The binder covers a patch of the Tox-REase-5 domain-containing protein from Pyxidicoccus fallax where helices and loops present aromatic rings among polar and charged side chains. It is a 91-residue minibinder that meets this surface with helices 1 and 3. All structures here are modeled, so every effect on binding is a prediction, not a measurement.

Target sequence: MTSRSVGGGGGGGSAKPPTAQGPGKWVSKKPAGSAESQRYQQQVTGRPASEVYMVNDVEYDGFSPHQVLLEAKGEQYQQFFDADGIPLPWFARGEGFKGLMEQARRQSQLAERLGLPLEWHVAEAHTTLAFEQLFKQAGLKNIQVVHVPLRPKR

Starting binder: NHDEKIGRLQKKLYKLLMKKFEKAVEKYGNLSYEEFKKLMKKHYKKFLKIAKKFIEKKFAEEDKEEVLKVIKRILKRKLEELLELKEEEEQ

Folding the sequences together gives this model.
């Protein structure tokens, strides 16, 4: 059960949320990706992988108590880049890369309009470098890429 | 097509290797940093041998060198990451 409610009385355009209510809402969604990707999403957001934060028609993995829009990218991405952080040919030409960049563009544009910070938490150090280069080259200057390793299972 | 096949094989190998690291951490995670480091380095070398065999058997000749470069980098970085996390836990 989330502490957020769409009908909870927040959402006036002029009112600053007192508790991280924000401009969006938490929405239940069938979790995507591997068990490991879902575990990383939970690590980043502090919520089940079945919960995402929707603002208009743009999906984020979460929204922090510090008013930061969050995206979690687990341990599957470094394999797609060469030593210099350039997408490998078989990734660059595929739908996975196109989808990644479209997600980044939509999230970046809305976060900029809202005046909210956007962080991509990335499990793999090499992916961090690759994403920073990709986003810079694409003109997406408001995505802060944060390297946070996936914690081992206990 | 060729890109899709390389991608599928690479993802399969990546997933296999990450699972092997996960199992090794579960087995040795309670050891001291120095014992953990010694055993994880031993397993890293074993995982590299497994990766080389998989690449030799499954990938087309023209793809082997680039895939091996990618996988070697991944294995080295994963080992380093796990050692760093273990060291931080013991501080």
């Amino acid at each position: 059960m989330t502490s957020r409610s769409v009908g909870g009385g927040g959402g006036g355009g002029s009112a600053k949320p007192p508790t991280a209510q924000g401009p969006g809402k938490w929405v239940s969604k069938k979790p995507a990706g591997s068990a490991e990707s879902q575990r990383y999403q939970q690590q980043v957001t502090g919520r089940p992988a079945s919960e995402v934060y929707m603002v208009n028609d743009v999906e984020y993995d979460g929204f922090s108590p510090h008013q930061v829009l969050l995206e979690a990218k687990g341990e599957q991405y470094q394999q797609f880049f060469d030593a210099d952080g350039i997408p490998l040919p078989w990734f660059a030409r595929g739908e996975g890369f196109k989808g990644l960049m479209e997600q980044a563009r939509r999230q970046s544009q809305l976060a900029e309009r809202l005046g909210l910070p956007l962080e991509w938490h990335v499990a793999e150090a090499h992916t961090t470098l690759a994403f920073e280069q990709l986003f810079k080259q694409a003109g997406l200057k408001n995505i802060q890429v944060v390297h946070v390793p996936l914690r081992p299972k206990r | 097509n060729h890109d899709e096949k390389i991608g599928r094989l690479q993802k399969k190998l990546y997933k296999l290797l990450m699972k092997k690291f996960e199992k090794a951490v579960e087995k040795y995670g309670n050891l001291s940093y120095e014992e953990f480091k010694k055993l994880m380095k031993k397993h890293y070398k074993k995982f590299l041998k497994i990766a080389k065999k998989f690449i030799e058997k499954k990938f087309a000749e023209e793809d082997k060198e680039e895939v091996l470069k990618v996988i070697k980098r991944i294995l080295k970085r994963k080992l380093e990451e796990l050692l760093e996390l273990k060291e931080e836990e013991e501080q």

Each variant is made from, and compared with, the parent, meaning the best design so far. Replacements are always in the binder.

## V67T

V67, on helix 3, rests against the target's W90. The V67T variant is predicted to perform far worse than the parent. No reliable bound arrangement emerges, so the cause is uncertain, though a hydroxyl may sit poorly beside the ring.

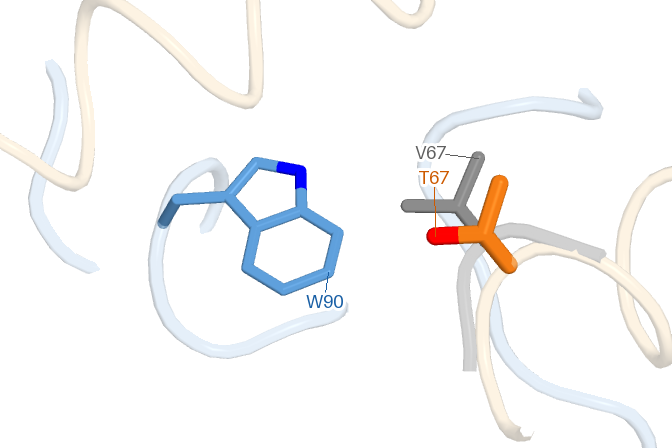
V67T near W90, with the old side chain in gray, the new one in orange and target residues in blue. Only one of the repeated predictions is pictured each time, with dashes for its possible hydrogen bonds; some don't hold up in repeat predictions, and the text doesn't count them.

## Q10Y+E66I

Q10, on helix 1, hydrogen-bonds to the target's Q79 backbone and W90, while E66, on helix 3, lies against L88 and W90. In the model, Q10Y+E66I greatly loosens binding. The binder has no convincing placement, and neither replacement can be singled out.

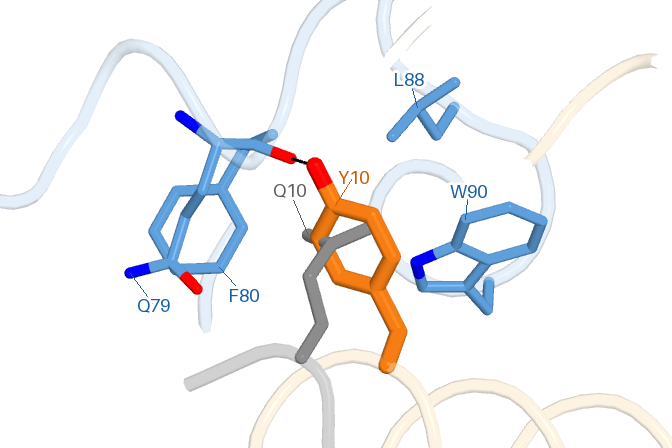
Q10Y with target residues Q79, F80, L88 and W90.

## Q10F+E66I

The same residues beside the target's Q79, L88 and W90 change, this time with phenylalanine at position 10. The computed result is much weaker binding. F10 meets Q79 and W90, and I66 touches W90, but the glutamine's hydrogen bonds disappear. Methionine or tyrosine aside, ring bulk or the shared E66I could be responsible.

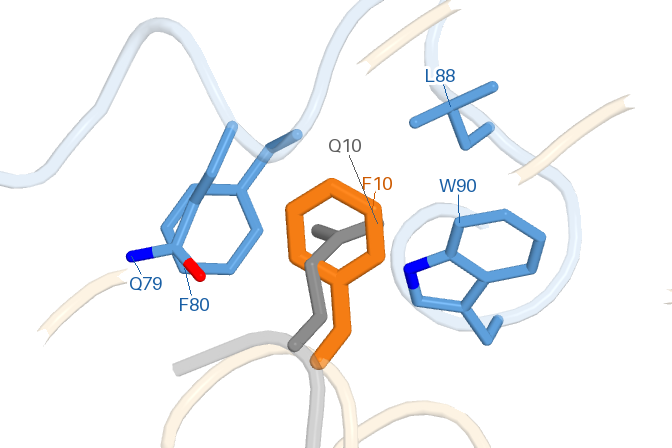
Q10F with target residues Q79, F80, L88 and W90.

## Y14S+E66W

Y14, on helix 1, lies across the target's E75, Q76, Q78 and Q79 and hydrogen-bonds to Q78 and E124; E66 touches L88 and W90. Y14S+E66W is a large predicted setback, with no dependable model of the complex. Serine probably cannot cover the tyrosine's footprint, but W66 may contribute too.

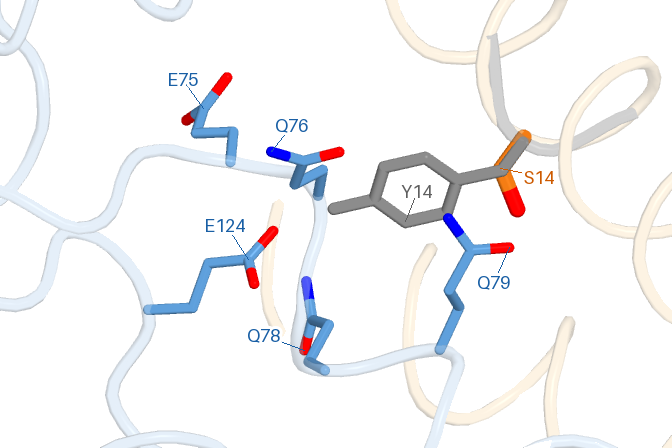
Y14S, overlaid on the parent's pose, with target residues E75, Q76, Q78, Q79 and E124.

## G7Y

G7, on helix 1, only grazes the target's W90. The G7Y change increases predicted affinity and becomes the parent. Y7 lies against the target's F80 and F91, probably filling aromatic surface that glycine leaves bare. The binder's E22 also gains a salt bridge to R39, while Y14 loses some packing.

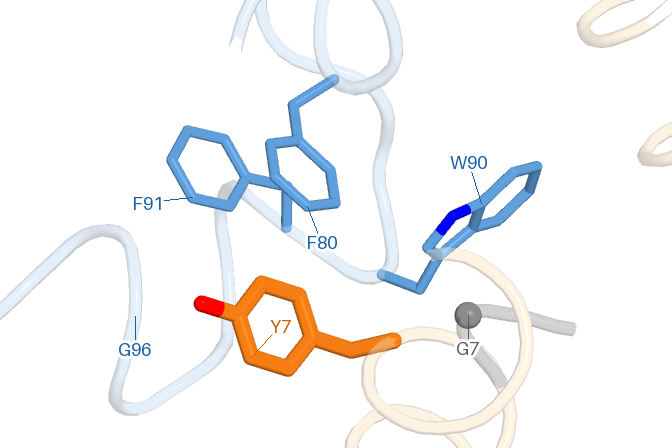
G7Y with target residues F80, W90, F91 and G96.

## D3N+Q10M

D3, on helix 1, touches the target's W90 and forms a salt bridge with R93; Q10 hydrogen-bonds to Q79 and W90. This variant is a weaker predicted binder than the parent. N3 stays on W90 without the salt bridge, and M10 contacts Q79 and W90 without hydrogen bonds. The lost charge pair is a plausible cause, though D3N is not tested alone.

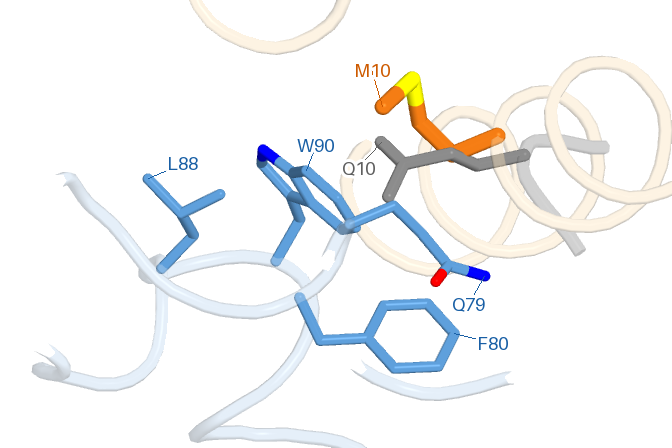
Q10M with target residues Q79, F80, L88 and W90.

## Y14H

In the parent, Y14 contacts the target's Q76 and Q79 and hydrogen-bonds to Q78 and E124. Y14H performs worse in the prediction. H14 keeps Q79 and bonds to the E75 backbone, but the shorter side chain apparently cannot reach the tyrosine's hydrogen-bond partners.

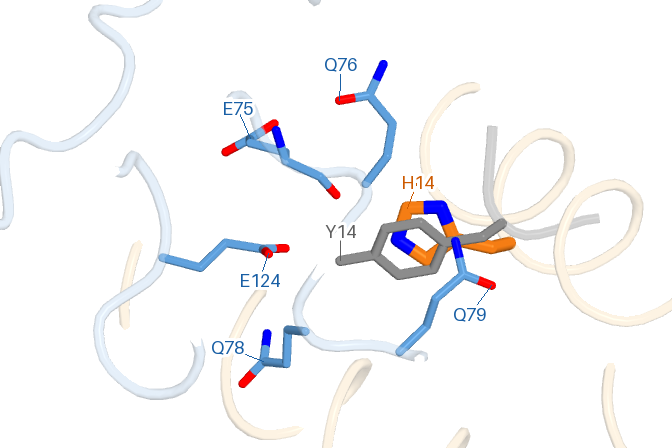
Y14H with target residues E75, Q76, Q78, Q79 and E124.

## I6F+Y7R

I6, on helix 1, leans on the target's W90, and Y7 on F80 and F91. Together, I6F+Y7R is expected to loosen binding sharply. No credible bound position is found. A charge among the aromatic rings, crowding by F6, or both could explain this.

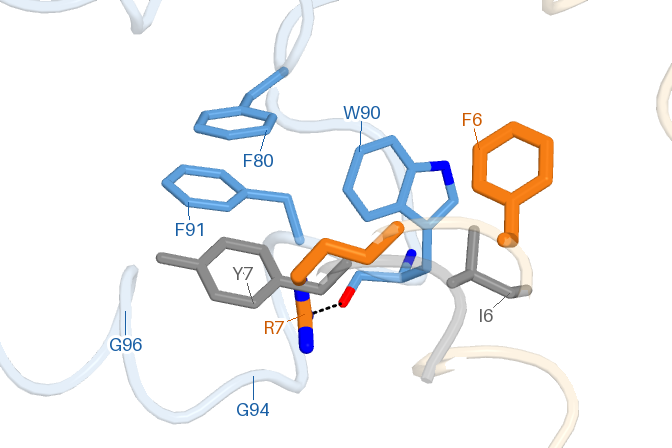
Y7R and I6F with target residues F80, W90 and F91.

## Y7L+Q10W

Y7 sits against the target's F80 and F91, while Q10 hydrogen-bonds to Q79 and W90. Weaker binding is computed for Y7L+Q10W. L7 touches F80 and W90 but misses F91; W10 bonds to the Q79 backbone and meets L88 and W90. The binder shifts and Y14 loses its bond to E124, suggesting that the pair fits only at a cost elsewhere.

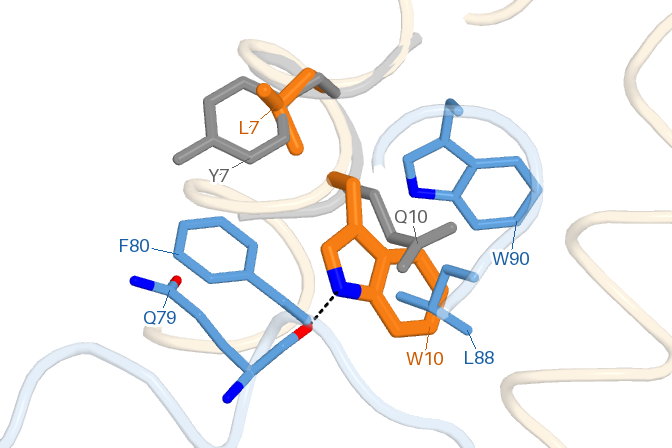
Q10W and Y7L, with the parent overlaid on the new pose, beside target residues Q79, F80, L88 and W90.

## V70W

V70, on helix 3, nestles against the target's L88 and W90. V70W is a modeled setback for binding. W70 turns to Q79 and bonds to its backbone, while the binder's R73 loses its bond to the F81 backbone. The large ring probably disturbs its neighbors.

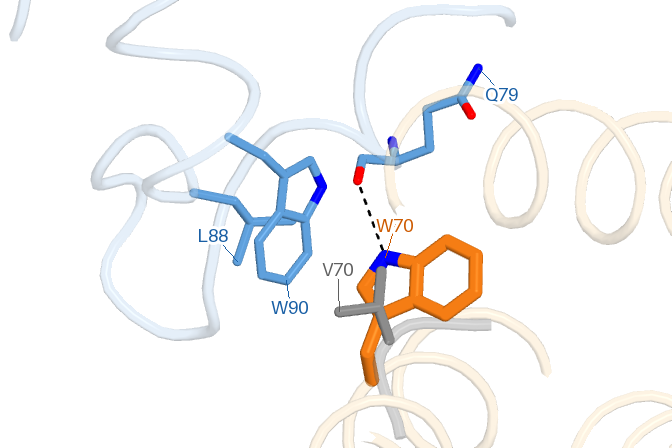
V70W with target residues Q79, L88 and W90.

## Q10M+V67S

Q10 hydrogen-bonds to the target's Q79 and W90, and V67 touches W90. The change leaves predicted affinity about where it is, and the parent stays. M10 lies on Q79 and W90, S67 has no lasting contact, and Y7 now reaches W90. The contacts do not explain why serine is tolerated here when threonine is not in the starting design.

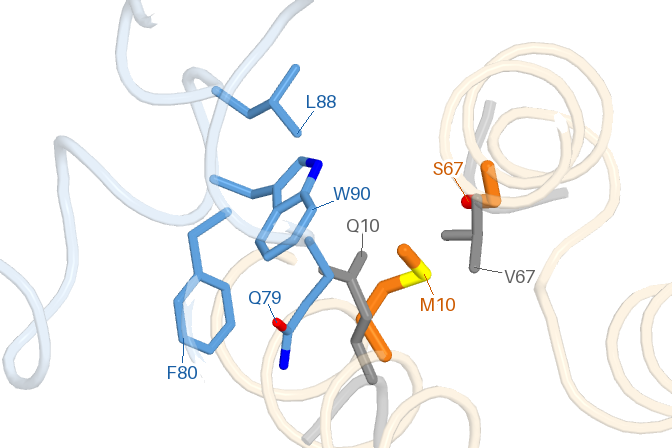
Q10M and V67S with target residues Q79, F80, L88 and W90.

## E26Q

E26, on helix 1, lies against the target's K153 and forms a salt bridge with it. The E26Q variant is much like the parent in predicted binding. Q26 still touches K153, so the charge pair seems to add little.

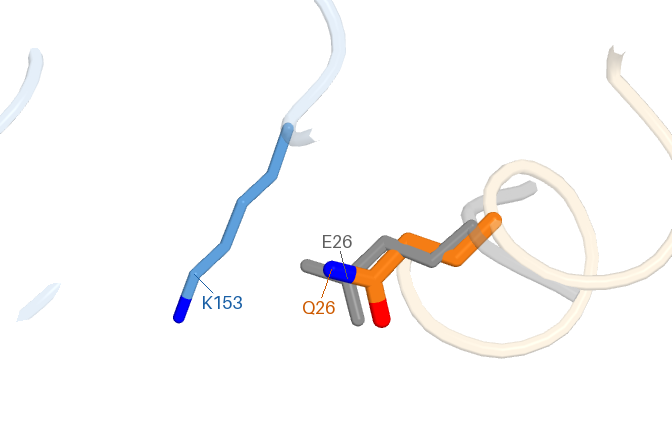
E26Q with target residue K153.

## K11L

K11, on helix 1, rests on the target's F80. K11L performs on par with the parent in the model. L11 keeps F80 and adds Q76; leucine presumably stands in for the nonpolar stem of lysine.

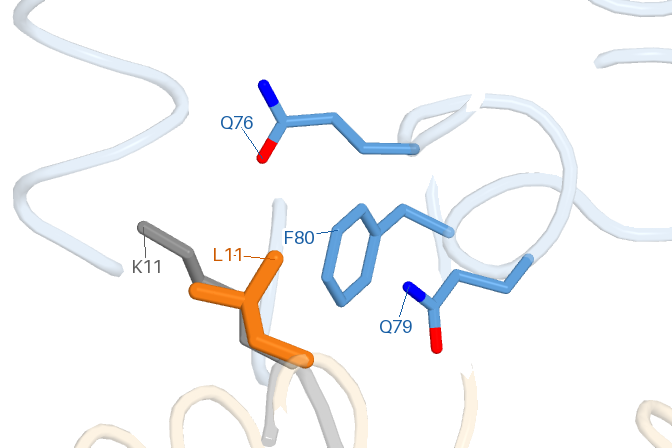
K11L with target residues Q76, Q79 and F80.

## E26K

This replacement reverses the charge of E26, the partner of the target's K153. E26K is predicted to preserve binding. K26 leaves K153 and only brushes R154, again suggesting that this salt bridge is dispensable.

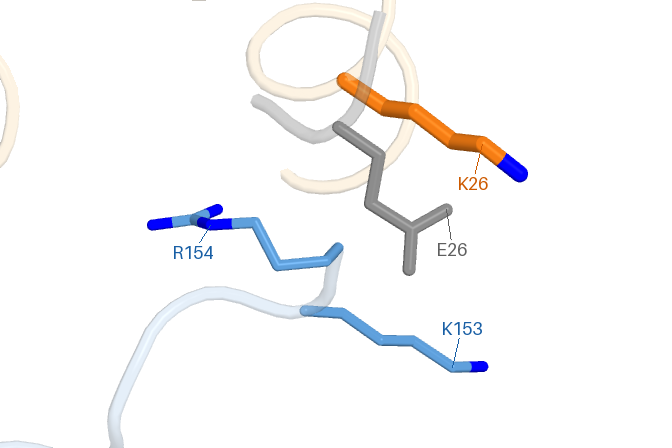
E26K with target residues K153 and R154.

## I6A+R77N

I6 touches the target's W90, while R77, on helix 3, hydrogen-bonds to Q78 and lies on H126. Computed binding is essentially unaltered. A6 still reaches W90, and N77 only skims Q78 and H126. Neither long side chain appears essential.

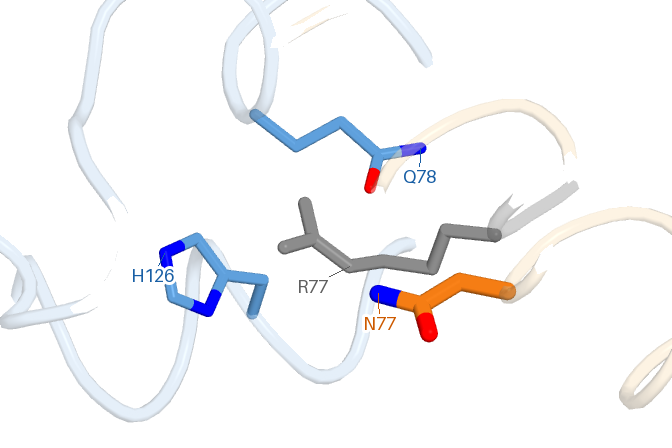
R77N with target residues Q78 and H126.

## N1S

N1, in the loop that begins the binder, makes no persistent target contact. N1S is a neutral change for predicted binding. S1 is equally uninvolved, which probably explains the result.

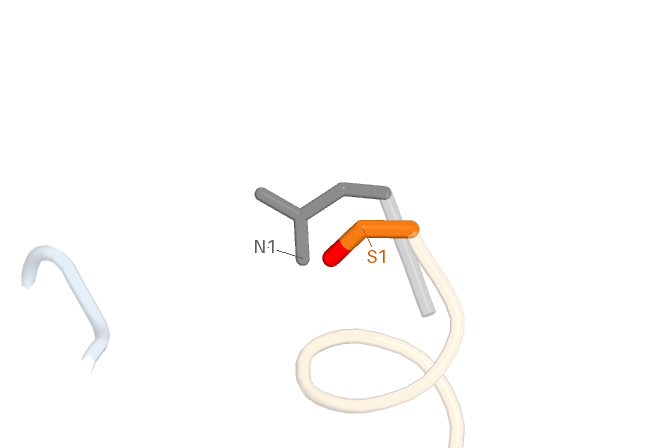
N1S, with no target residue close enough to draw.

## Q10M+I74V

Q10 hydrogen-bonds to the target's Q79 and W90, and I74, on helix 3, contacts Q78 and Q79. The change increases modeled affinity, and this variant becomes the parent. M10 lies on Q79 and W90, while V74 keeps only Q78. Y7 gains contact with W90, Y14 with Q78 and V70 with Q79. The interface may settle more snugly, but similar contacts appear with Q10M+V67S without a gain, so the credit belongs to the pair.

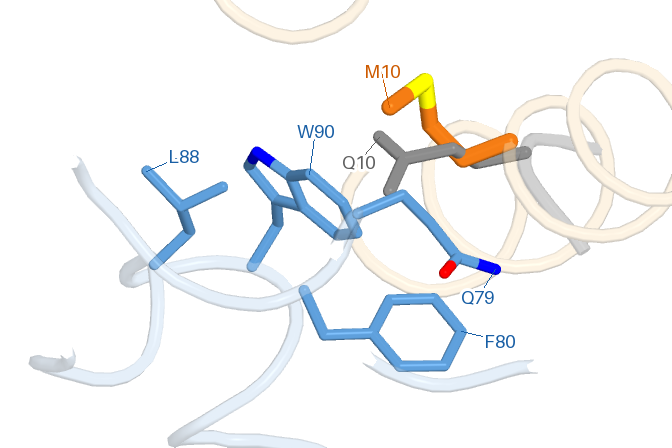
Q10M with target residues Q79, F80, L88 and W90.

## R77E

R77 now lies on the target's H126 and hydrogen-bonds to it. The R77E variant is predicted to bind about as well as the parent. E77 hardly reaches Q78 or H126, and the binder's R73 loses contact with D82 and A83. As with asparagine, the arginine's contacts seem expendable.

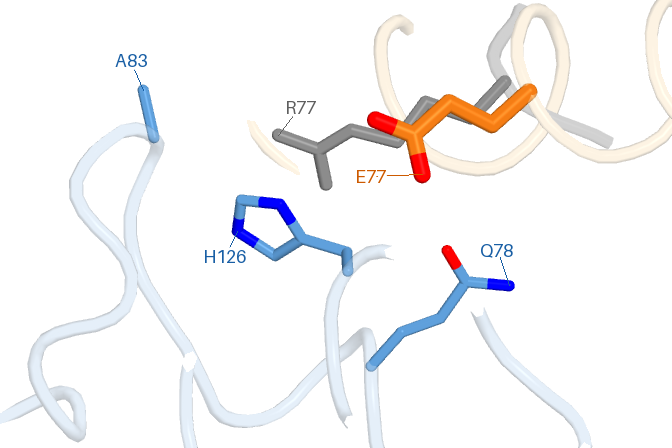
R77E with target residues Q78, A83 and H126.

## The resulting design

The best design carries G7Y+Q10M+I74V. It is predicted to bind far better than the starting design, with a confidently modeled interface.

Final binder: NHDEKIYRLMKKLYKLLMKKFEKAVEKYGNLSYEEFKKLMKKHYKKFLKIAKKFIEKKFAEEDKEEVLKVIKRVLKRKLEELLELKEEEEQ

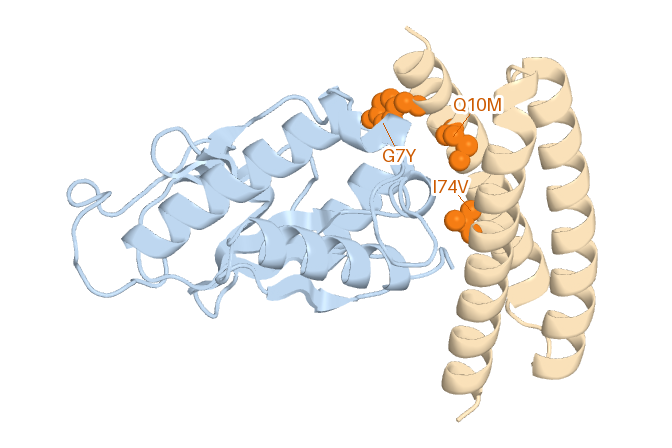
The whole final complex, with the target pale blue, the binder pale orange and side chains that differ from the start as orange spheres.

## What the target wants

The predictions favor covering the target's F80, W90 and F91, with tyrosine at binder position 7 as the clearest single gain. Methionine at 10 suits Q79 and W90 when paired with valine at 74. They also favor tyrosine at 14, bonding to Q78 and E124, and a compact nonpolar residue at 70. Aspartate at 3, opposite R93, is probably worth keeping.

Binder positions 1, 11, 26 and 77 accept the replacements tried, and position 6 accepts alanine alongside R77N. The predictions argue against histidine at 14, tryptophan at 70 and, at least in the starting design, threonine at 67. Aromatic rings at 6 or 10, arginine or leucine at 7, serine at 14 and nonpolar residues at 66 also fare poorly, although each is tested only with another replacement.